Minibinder substitutions against a DUF3168 domain-containing protein

The starting design was a 68-residue, three-helix minibinder modelled against a DUF3168 domain-containing protein.

Target: MADIEAVLAPWLESRFDVFSASETPADLEDSLPMIRVERGGGGDGRFSLHPQVYVDVFAATADEARTLSNSVRDALVFLRGPVNGAVVREVRCDAGPSRQPWANETIYRRGATYTVSLRPA

Starting design: MAELVRLRALVTDEEWQEAVAAFDADYEARYGVPNAEDPNADGEEYQRDFQEFQIRELRRRLAERGLQ

Structure prediction before any mutation:
Amino acid sequence: MADIEAVLAPWLESRFDVFSASETPADLEDSLPMIRVERGGGGDGRFSLHPQVYVDVFAATADEARTLSNSVRDALVFLRGPVNGAVVREVRCDAGPSRQPWANETIYRRGATYTVSLRPA
Amino acid sequence: MAELVRLRALVTDEEWQEAVAAFDADYEARYGVPNAEDPNADGEEYQRDFQEFQIRELRRRLAERGLQ
């Protein structure tokens, strides 16, 4: 069973040609723009058919972060079908992209929350 | 993508889900349901087919209502 982070991050990286992973690198300011895909919640929901995911866009300017995060949202909400070993039924945006604080103030972060509905295997 | 975003904004969630159901029925009639256990399934082709179908279906529904 594919991990939702392993399903979506490579797909986003290929579609946007933007480094995409489940963790930010130590030198994030030298790796911009970047998309982070993080599974939400802390429980044993890894096998859920409706995983929640956080998708953060990091960029060097506010406009870059806004533009990329909106494009990412549009791509995700229309995503359907086979993706990296899983079958996506739909993606719902639970909280649209909005500015989030980041410790390094020269980096602009826009975060959004999605629920991904998967087809049973 | 820009066209699908535009059309999506012109219909209700119910109309969207009806168009999704129409795609599922059409796809199943021609190709069967995608299977997560098939590593050779062409996901890019599926995405393109889905988005093109949704564009056609939403345009058809809007035209029936006298909209673009």
């Amino acid at each position: 069973m594919a991990d939702i982070e392993a399903v979506l991050a490579p797909w986003l990286e290929s579609r946007f040609d933007v480094f995409s992973a489940s963790e930010t690198p130590a030198d994030l300011e030298d790796s911009l723009p970047m998309i982070r895909v993080e599974r939400g919640g802390g429980g044993d929901g890894r096998f859920s058919l409706h995983p929640q995911v956080y998708v953060d866009v990091f960029a060097a300017t506010a406009d870059e972060a806004r533009t990329l995060s909106n494009s990412v949202r549009d791509a995700l909400v229309f995503l359907r079908g086979p993706v990296n070993g899983a079958v996506v039924r739909e993606v719902r945006c639970d909280a649209g992209p909005s500015r989030q604080p980041w410790a390094n103030e020269t980096i602009y972060r826009r975060g959004a929350t999605y629920t991904v509905s998967l087809r049973p295997a | 993508m820009a066209e699908l975003v535009r059309l999506r904004a012109l219909v209700t969630d119910e109309e969207w889900q009806e168009a999704v159901a129409a795609f599922d029925a059409d796809y199943e009639a021609r190709y069967g349901v995608p299977n997560a256990e098939d590593p050779n399934a062409d996901g890019e082709e599926y995405q393109r087919d889905f988005q093109e179908f949704q564009i056609r279906e939403l345009r058809r529904r809007l035209a029936e209502r006298g909209l673009q």

Binder residues M1, L4, R8 and W16 surrounded target F78, while M1 and V5 met target D74. D24, on helix 2, formed a salt bridge with target R80. From helix 3, Y46, Q47 and F50 lay along target loop L79–P82, with Y46 hydrogen-bonding to R80 and Q47 to its backbone. All structures and binding outcomes here were computed, and none was measured. Below, residues belong to the binder unless marked as the target's.

Round 1. Against the target, R8I, V33K, A36Y and E37D made for a far worse predicted binder. No reliable pose emerged. Shortening R8 may have removed helix 1 packing against target F78, though the three loop substitutions could also have contributed.

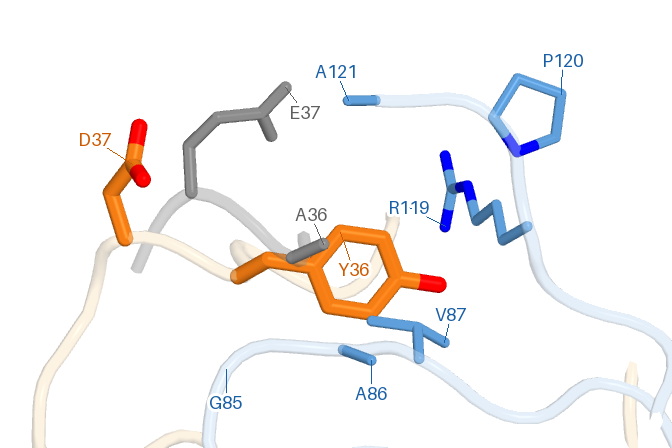
A36Y and E37D overlaid on the earlier pose near target V87 and R119, with old side chains gray, new ones orange and target residues blue. The close-ups each come from a single predicted structure, whose polar contacts are dashed; only those that persist from model to model count as bonds in the text.

Round 2. With M1K, D24A, P34A and A41E applied, predicted binding fell sharply. The model could not place the variant confidently. Alanine could not keep D24's salt bridge to target R80, and lysine put charge where M1 had met target F78.

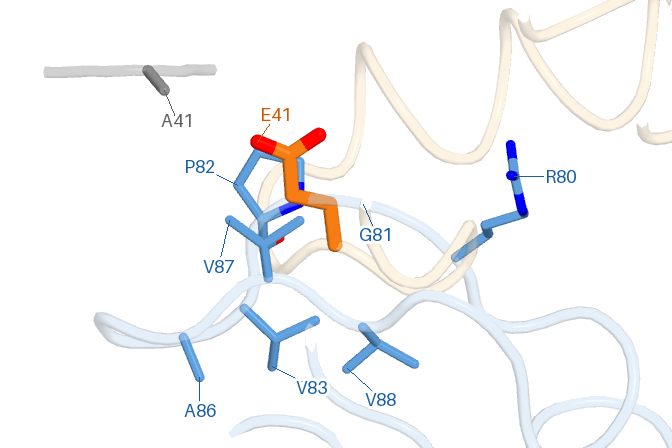
A41E overlaid on the earlier pose near target P82 and V83.

Round 3. Relative to the working design, L4E, D24S, A36V and F50D were predicted to bind far worse. The pose was uncertain. Acids replaced hydrophobic side chains that had rested on target F78 and R80, and the salt-bridging D24 was gone, all plausible costs.

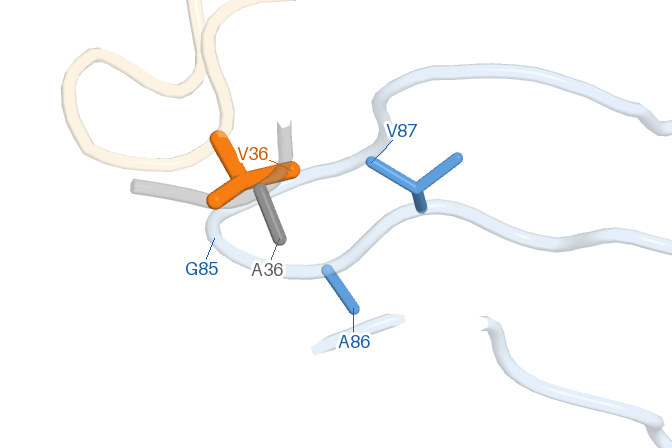
A36V near target G85, A86 and V87.

Round 4. F23L, P34F, Y46L and Q51W made for a much poorer binder in the model. No dependable pose resulted. Of the replaced residues, only Y46 had substantial contacts, so losing its ring against target R80–P82 was one possible cause.

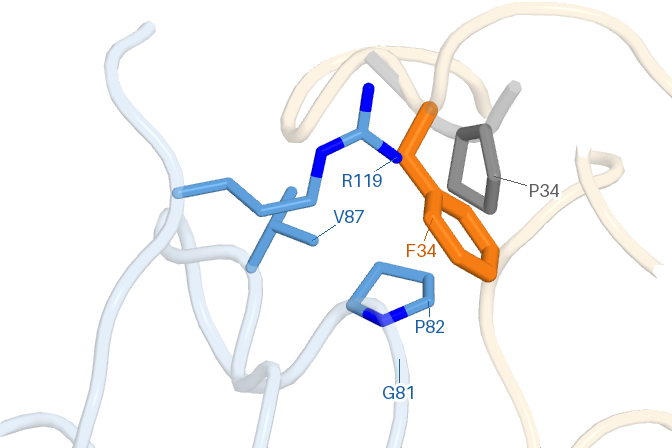
P34F near target V87 and R119.

Round 5. When A41P and G43V were applied, computed binding dropped steeply. The variant lacked a convincing pose. Both original residues had only grazed target P82, so contacts explained little; proline and valine may have constrained the backbone leading into helix 3.

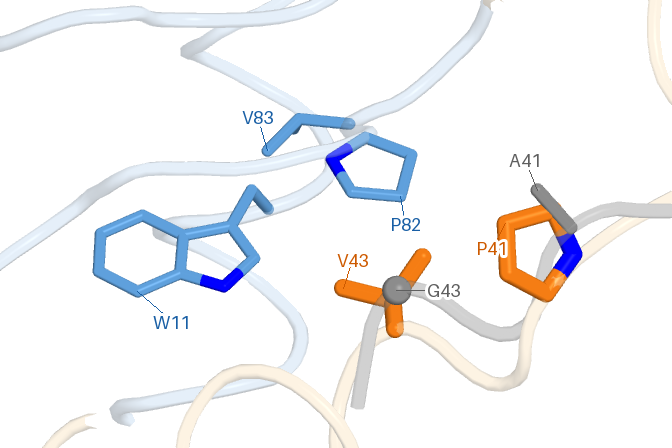
G43V and A41P near target W11, P82 and V83.

Round 6. Compared with the working design, Y46F and Q47N were predicted to bind better. F46 gave up the hydroxyl's hydrogen bond but kept the packing on target R80–P82. The shorter N47 hydrogen-bonded to the backbone of target F78 as well as R80. Q51 also bonded to that F78 backbone, and P39 reached target G85 and A86. A shorter amide may have let helix 3 settle closer. Both substitutions entered the working design.

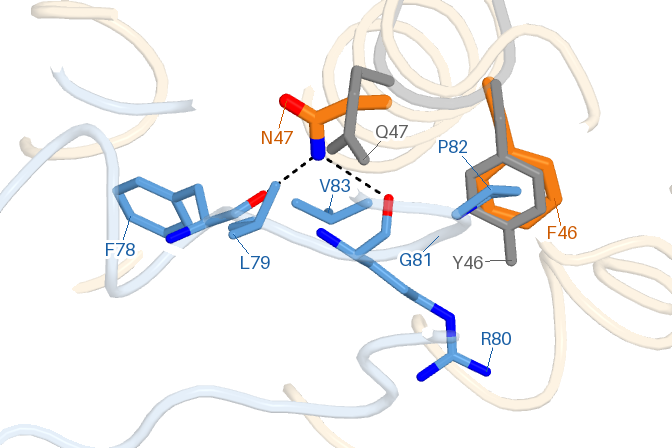
Q47N and Y46F beside the target's F78–V83 segment.

Round 7. E37D and N47Q made for a far weaker predicted binder. D37 gained a salt bridge with target R119, but Q47 and Q51 made no hydrogen bonds to the target F78 backbone, and P39 lost its packing. The new charge pair apparently could not compensate.

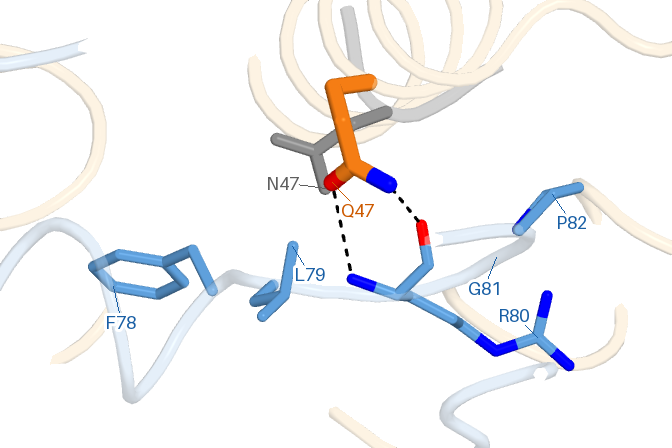
N47Q beside target F78, L79 and R80.

Round 8. With E44Q and N47Q, modelled binding went down substantially. Q44 packed against target W11, and Q47 reproduced N47's contacts. Yet Q51's hydrogen bond and P39's packing vanished again, suggesting that the longer amide disturbed contacts elsewhere.

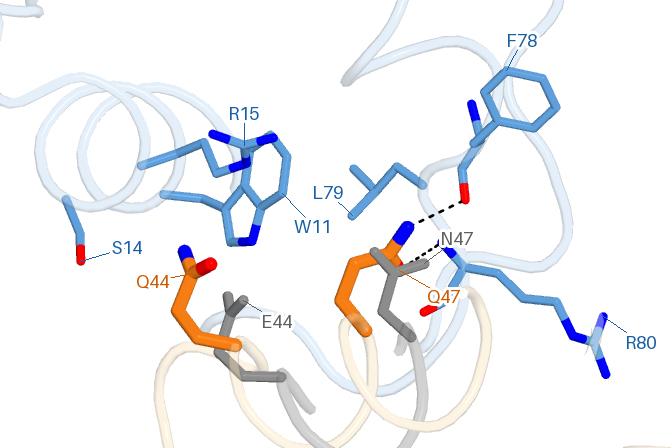
N47Q and E44Q near target W11, F78 and R80.

Round 9. Relative to the working design, M1H and N47Y were expected to bind far worse. No trustworthy pose was found. Tyrosine may have been too bulky where N47 met the target backbone, and histidine more polar than suited M1's place against target F78.

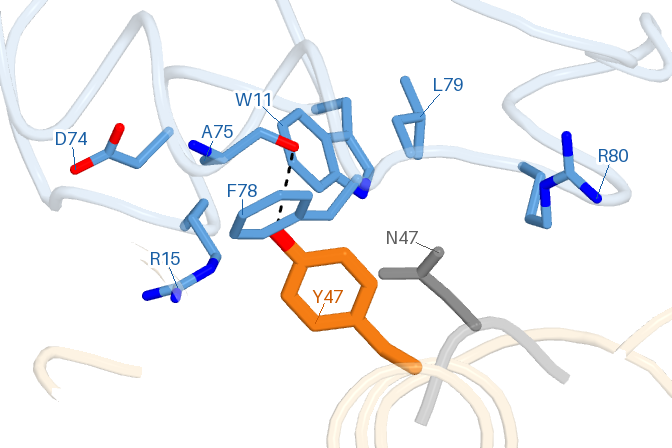
N47Y near target F78, L79 and R80.

Round 10. Y31H, N35S, A36L and R65K made for a far better predicted binder. Where alanine had only brushed the surface, L36 packed against target V87, R80, R89 and R119. Arginine's hydrocarbon stem can accommodate a nonpolar neighbor, making leucine the likeliest contributor, although it was not tested alone. H31 and K65 made no persistent contacts. Position 35 lost a backbone hydrogen bond to target R119, and P39 lost its packing. All four substitutions were carried forward, in a model where E37 formed a salt bridge with target R119 and N47 retained only its bond to the target R80 backbone.

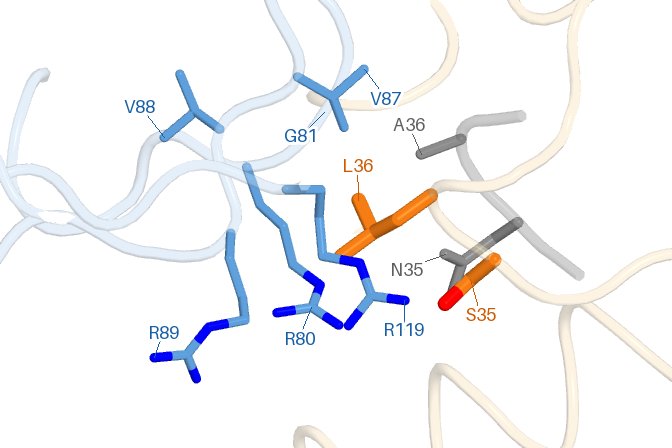
A36L and N35S near target R80, V87, R89 and R119.

Round 11. Applying L36E, F46Y, F50Y and Q51D lowered predicted binding greatly. The pose became unreliable. Every substitution added charge or polarity at a packing position, and aspartate lacked the amide with which Q51 could donate a hydrogen bond to the target F78 backbone.

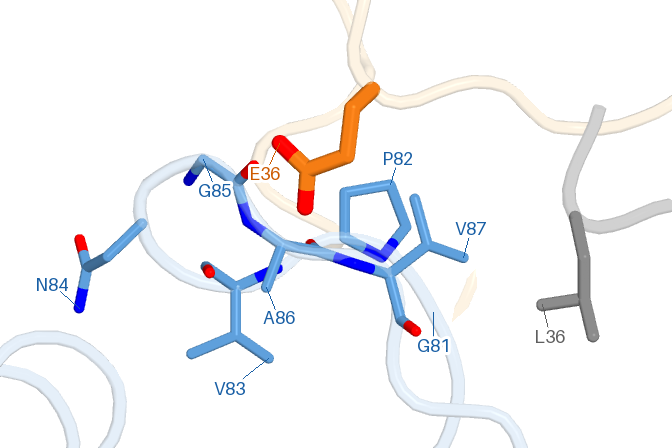
L36E overlaid on the earlier pose near the target's G81–V87 segment.

Round 12. Against the working design, G43F and Q51M were computed to bind much worse. F43 reached target W11, L79, P82 and V83, but M51 lost the hydrogen bond to target F78, and N47 left target L79. The added bulk may have pushed helix 3 off the loop.

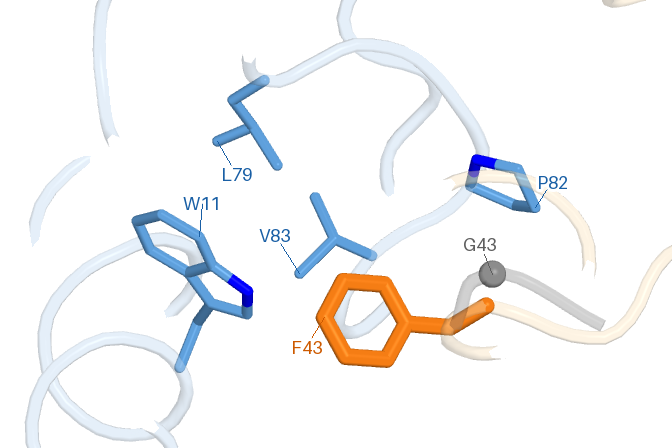
G43F among target W11, L79, P82 and V83.

Round 13. G43R and Q51I made for a far poorer predicted binder. R43 lay against target W11 and hydrogen-bonded to target N84, while I51 lost steady contact and N47 released target L79 and R80. Peripheral contacts seemed a poor exchange for central ones.

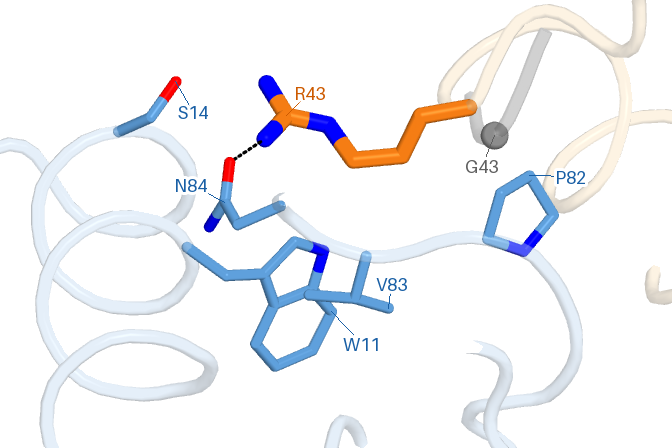
G43R near target W11 and N84.

Round 14. With M1V and F46S, expected binding fell a long way. V1 preserved the contacts with target D74 and F78, but S46 only skimmed target P82, where the ring had covered R80–P82. Q51 lost its hydrogen bond to the target F78 backbone, although N47 regained one. The missing ring was the likelier cause.

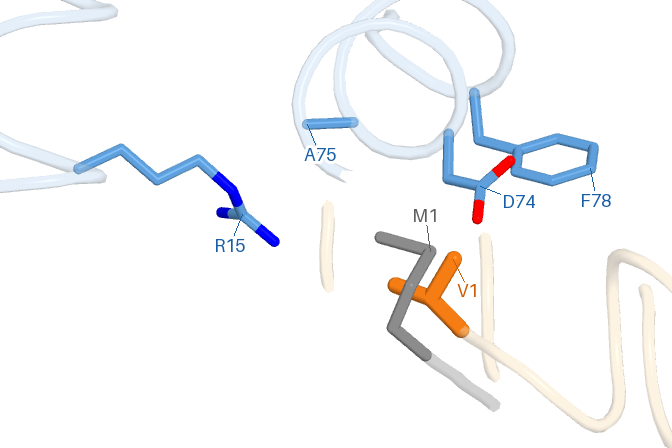
M1V beside target D74 and F78.

Round 15. Relative to the working design, L36E and N47Q were predicted to bind far worse. E36 formed salt bridges with target R80 and R119 but stopped packing on R80 and R89, and E37 lost its own bridge. Q47 matched N47's contacts, yet Q51's hydrogen bond disappeared once more. Either substitution could have been responsible.

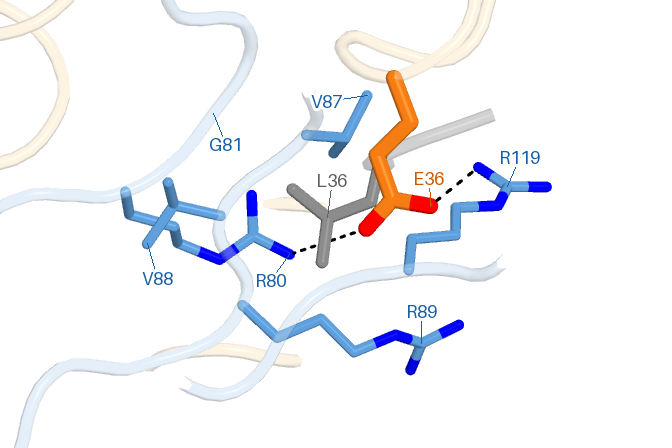
L36E among target R80, V87, R89 and R119.

Round 16. L36E, G43E, F50Y and Q51L made for a much weaker binder in the model. E36 paired with target R80 and R89, E43 reached target P82–N84, and Y50 still packed on target R80. However, L51 could not hydrogen-bond to target F78, and N47 lost its hold on target L79 and R80. As in rounds 12 and 13, changing positions 43 and 51 together appeared to unseat helix 3.

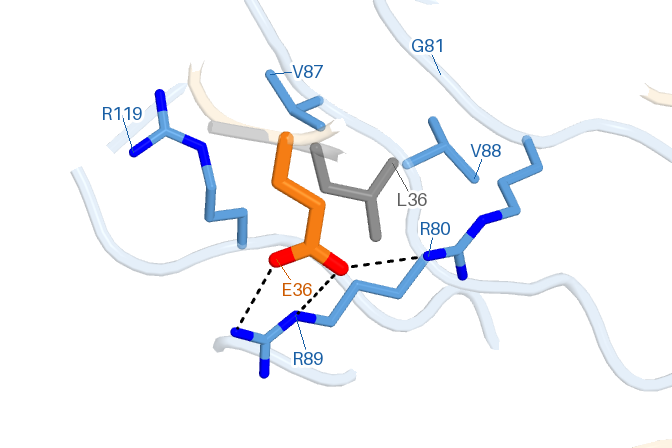
L36E beside target R80, R89 and R119.

Round 17. Once L4I, R8N, F46K and N47F were applied, predicted binding declined steeply. No confident placement emerged. Two contacts with target F78 were altered, lysine brought positive charge beside target R80, and phenylalanine removed N47's hydrogen-bonding amide, leaving several possible causes.

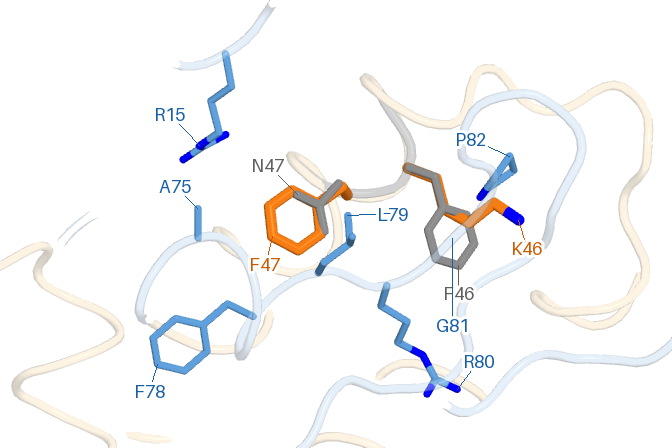
N47F and F46K overlaid on the earlier pose beside target F78–P82.

Round 18. Compared with the working design, M1L, L4Y, L36Q and A41I were expected to bind far worse. The pose was unresolved. Polar glutamine may have weakened L36's packing around target V87, or tyrosine crowded target F78.

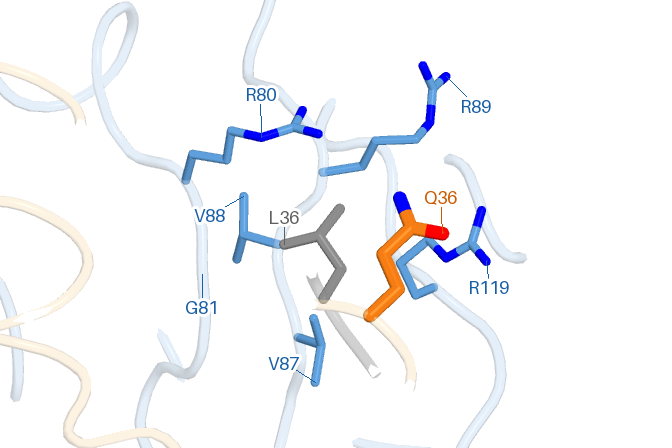
L36Q overlaid on the earlier pose near target R80, V87, R89 and R119.

The best design overall came from round 10 and carried Y31H, N35S, A36L, Y46F, Q47N and R65K. It had a confidently modelled interface and was predicted to bind far better than the start.

Final design: MAELVRLRALVTDEEWQEAVAAFDADYEARHGVPSLEDPNADGEEFNRDFQEFQIRELRRRLAEKGLQ

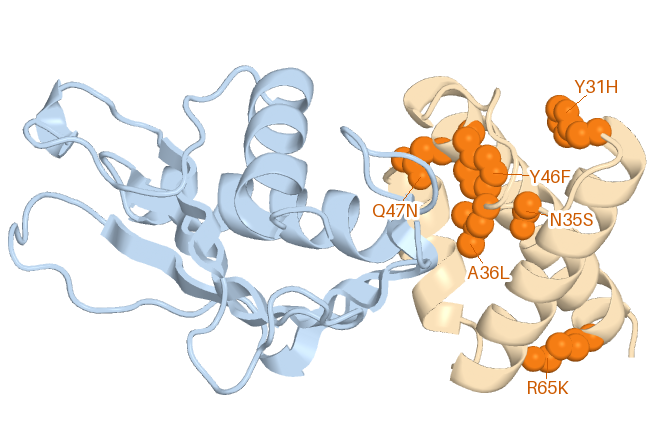
The final complex, with the target pale blue, the binder pale orange and side chains differing from the start as orange spheres.

The predictions favored a binder that enclosed target F78 with M1, L4, R8 and W16, and flanked target R80 with acidic D24 and aromatic F46 and F50. They favored amides against the target backbone, specifically a short asparagine at 47 and glutamine at 51. At 36, they favored leucine against target V87 and the surrounding arginines, with neighboring E37 supplying the charge for target R119.

They disfavored lengthening N47, shrinking F46, putting charged or polar residues at 36, and enlarging G43 while replacing Q51. Because substitutions always came in groups, these preferences remained inferences. Extra salt bridges or peripheral packing never made up for disturbed contacts along target F78–P82.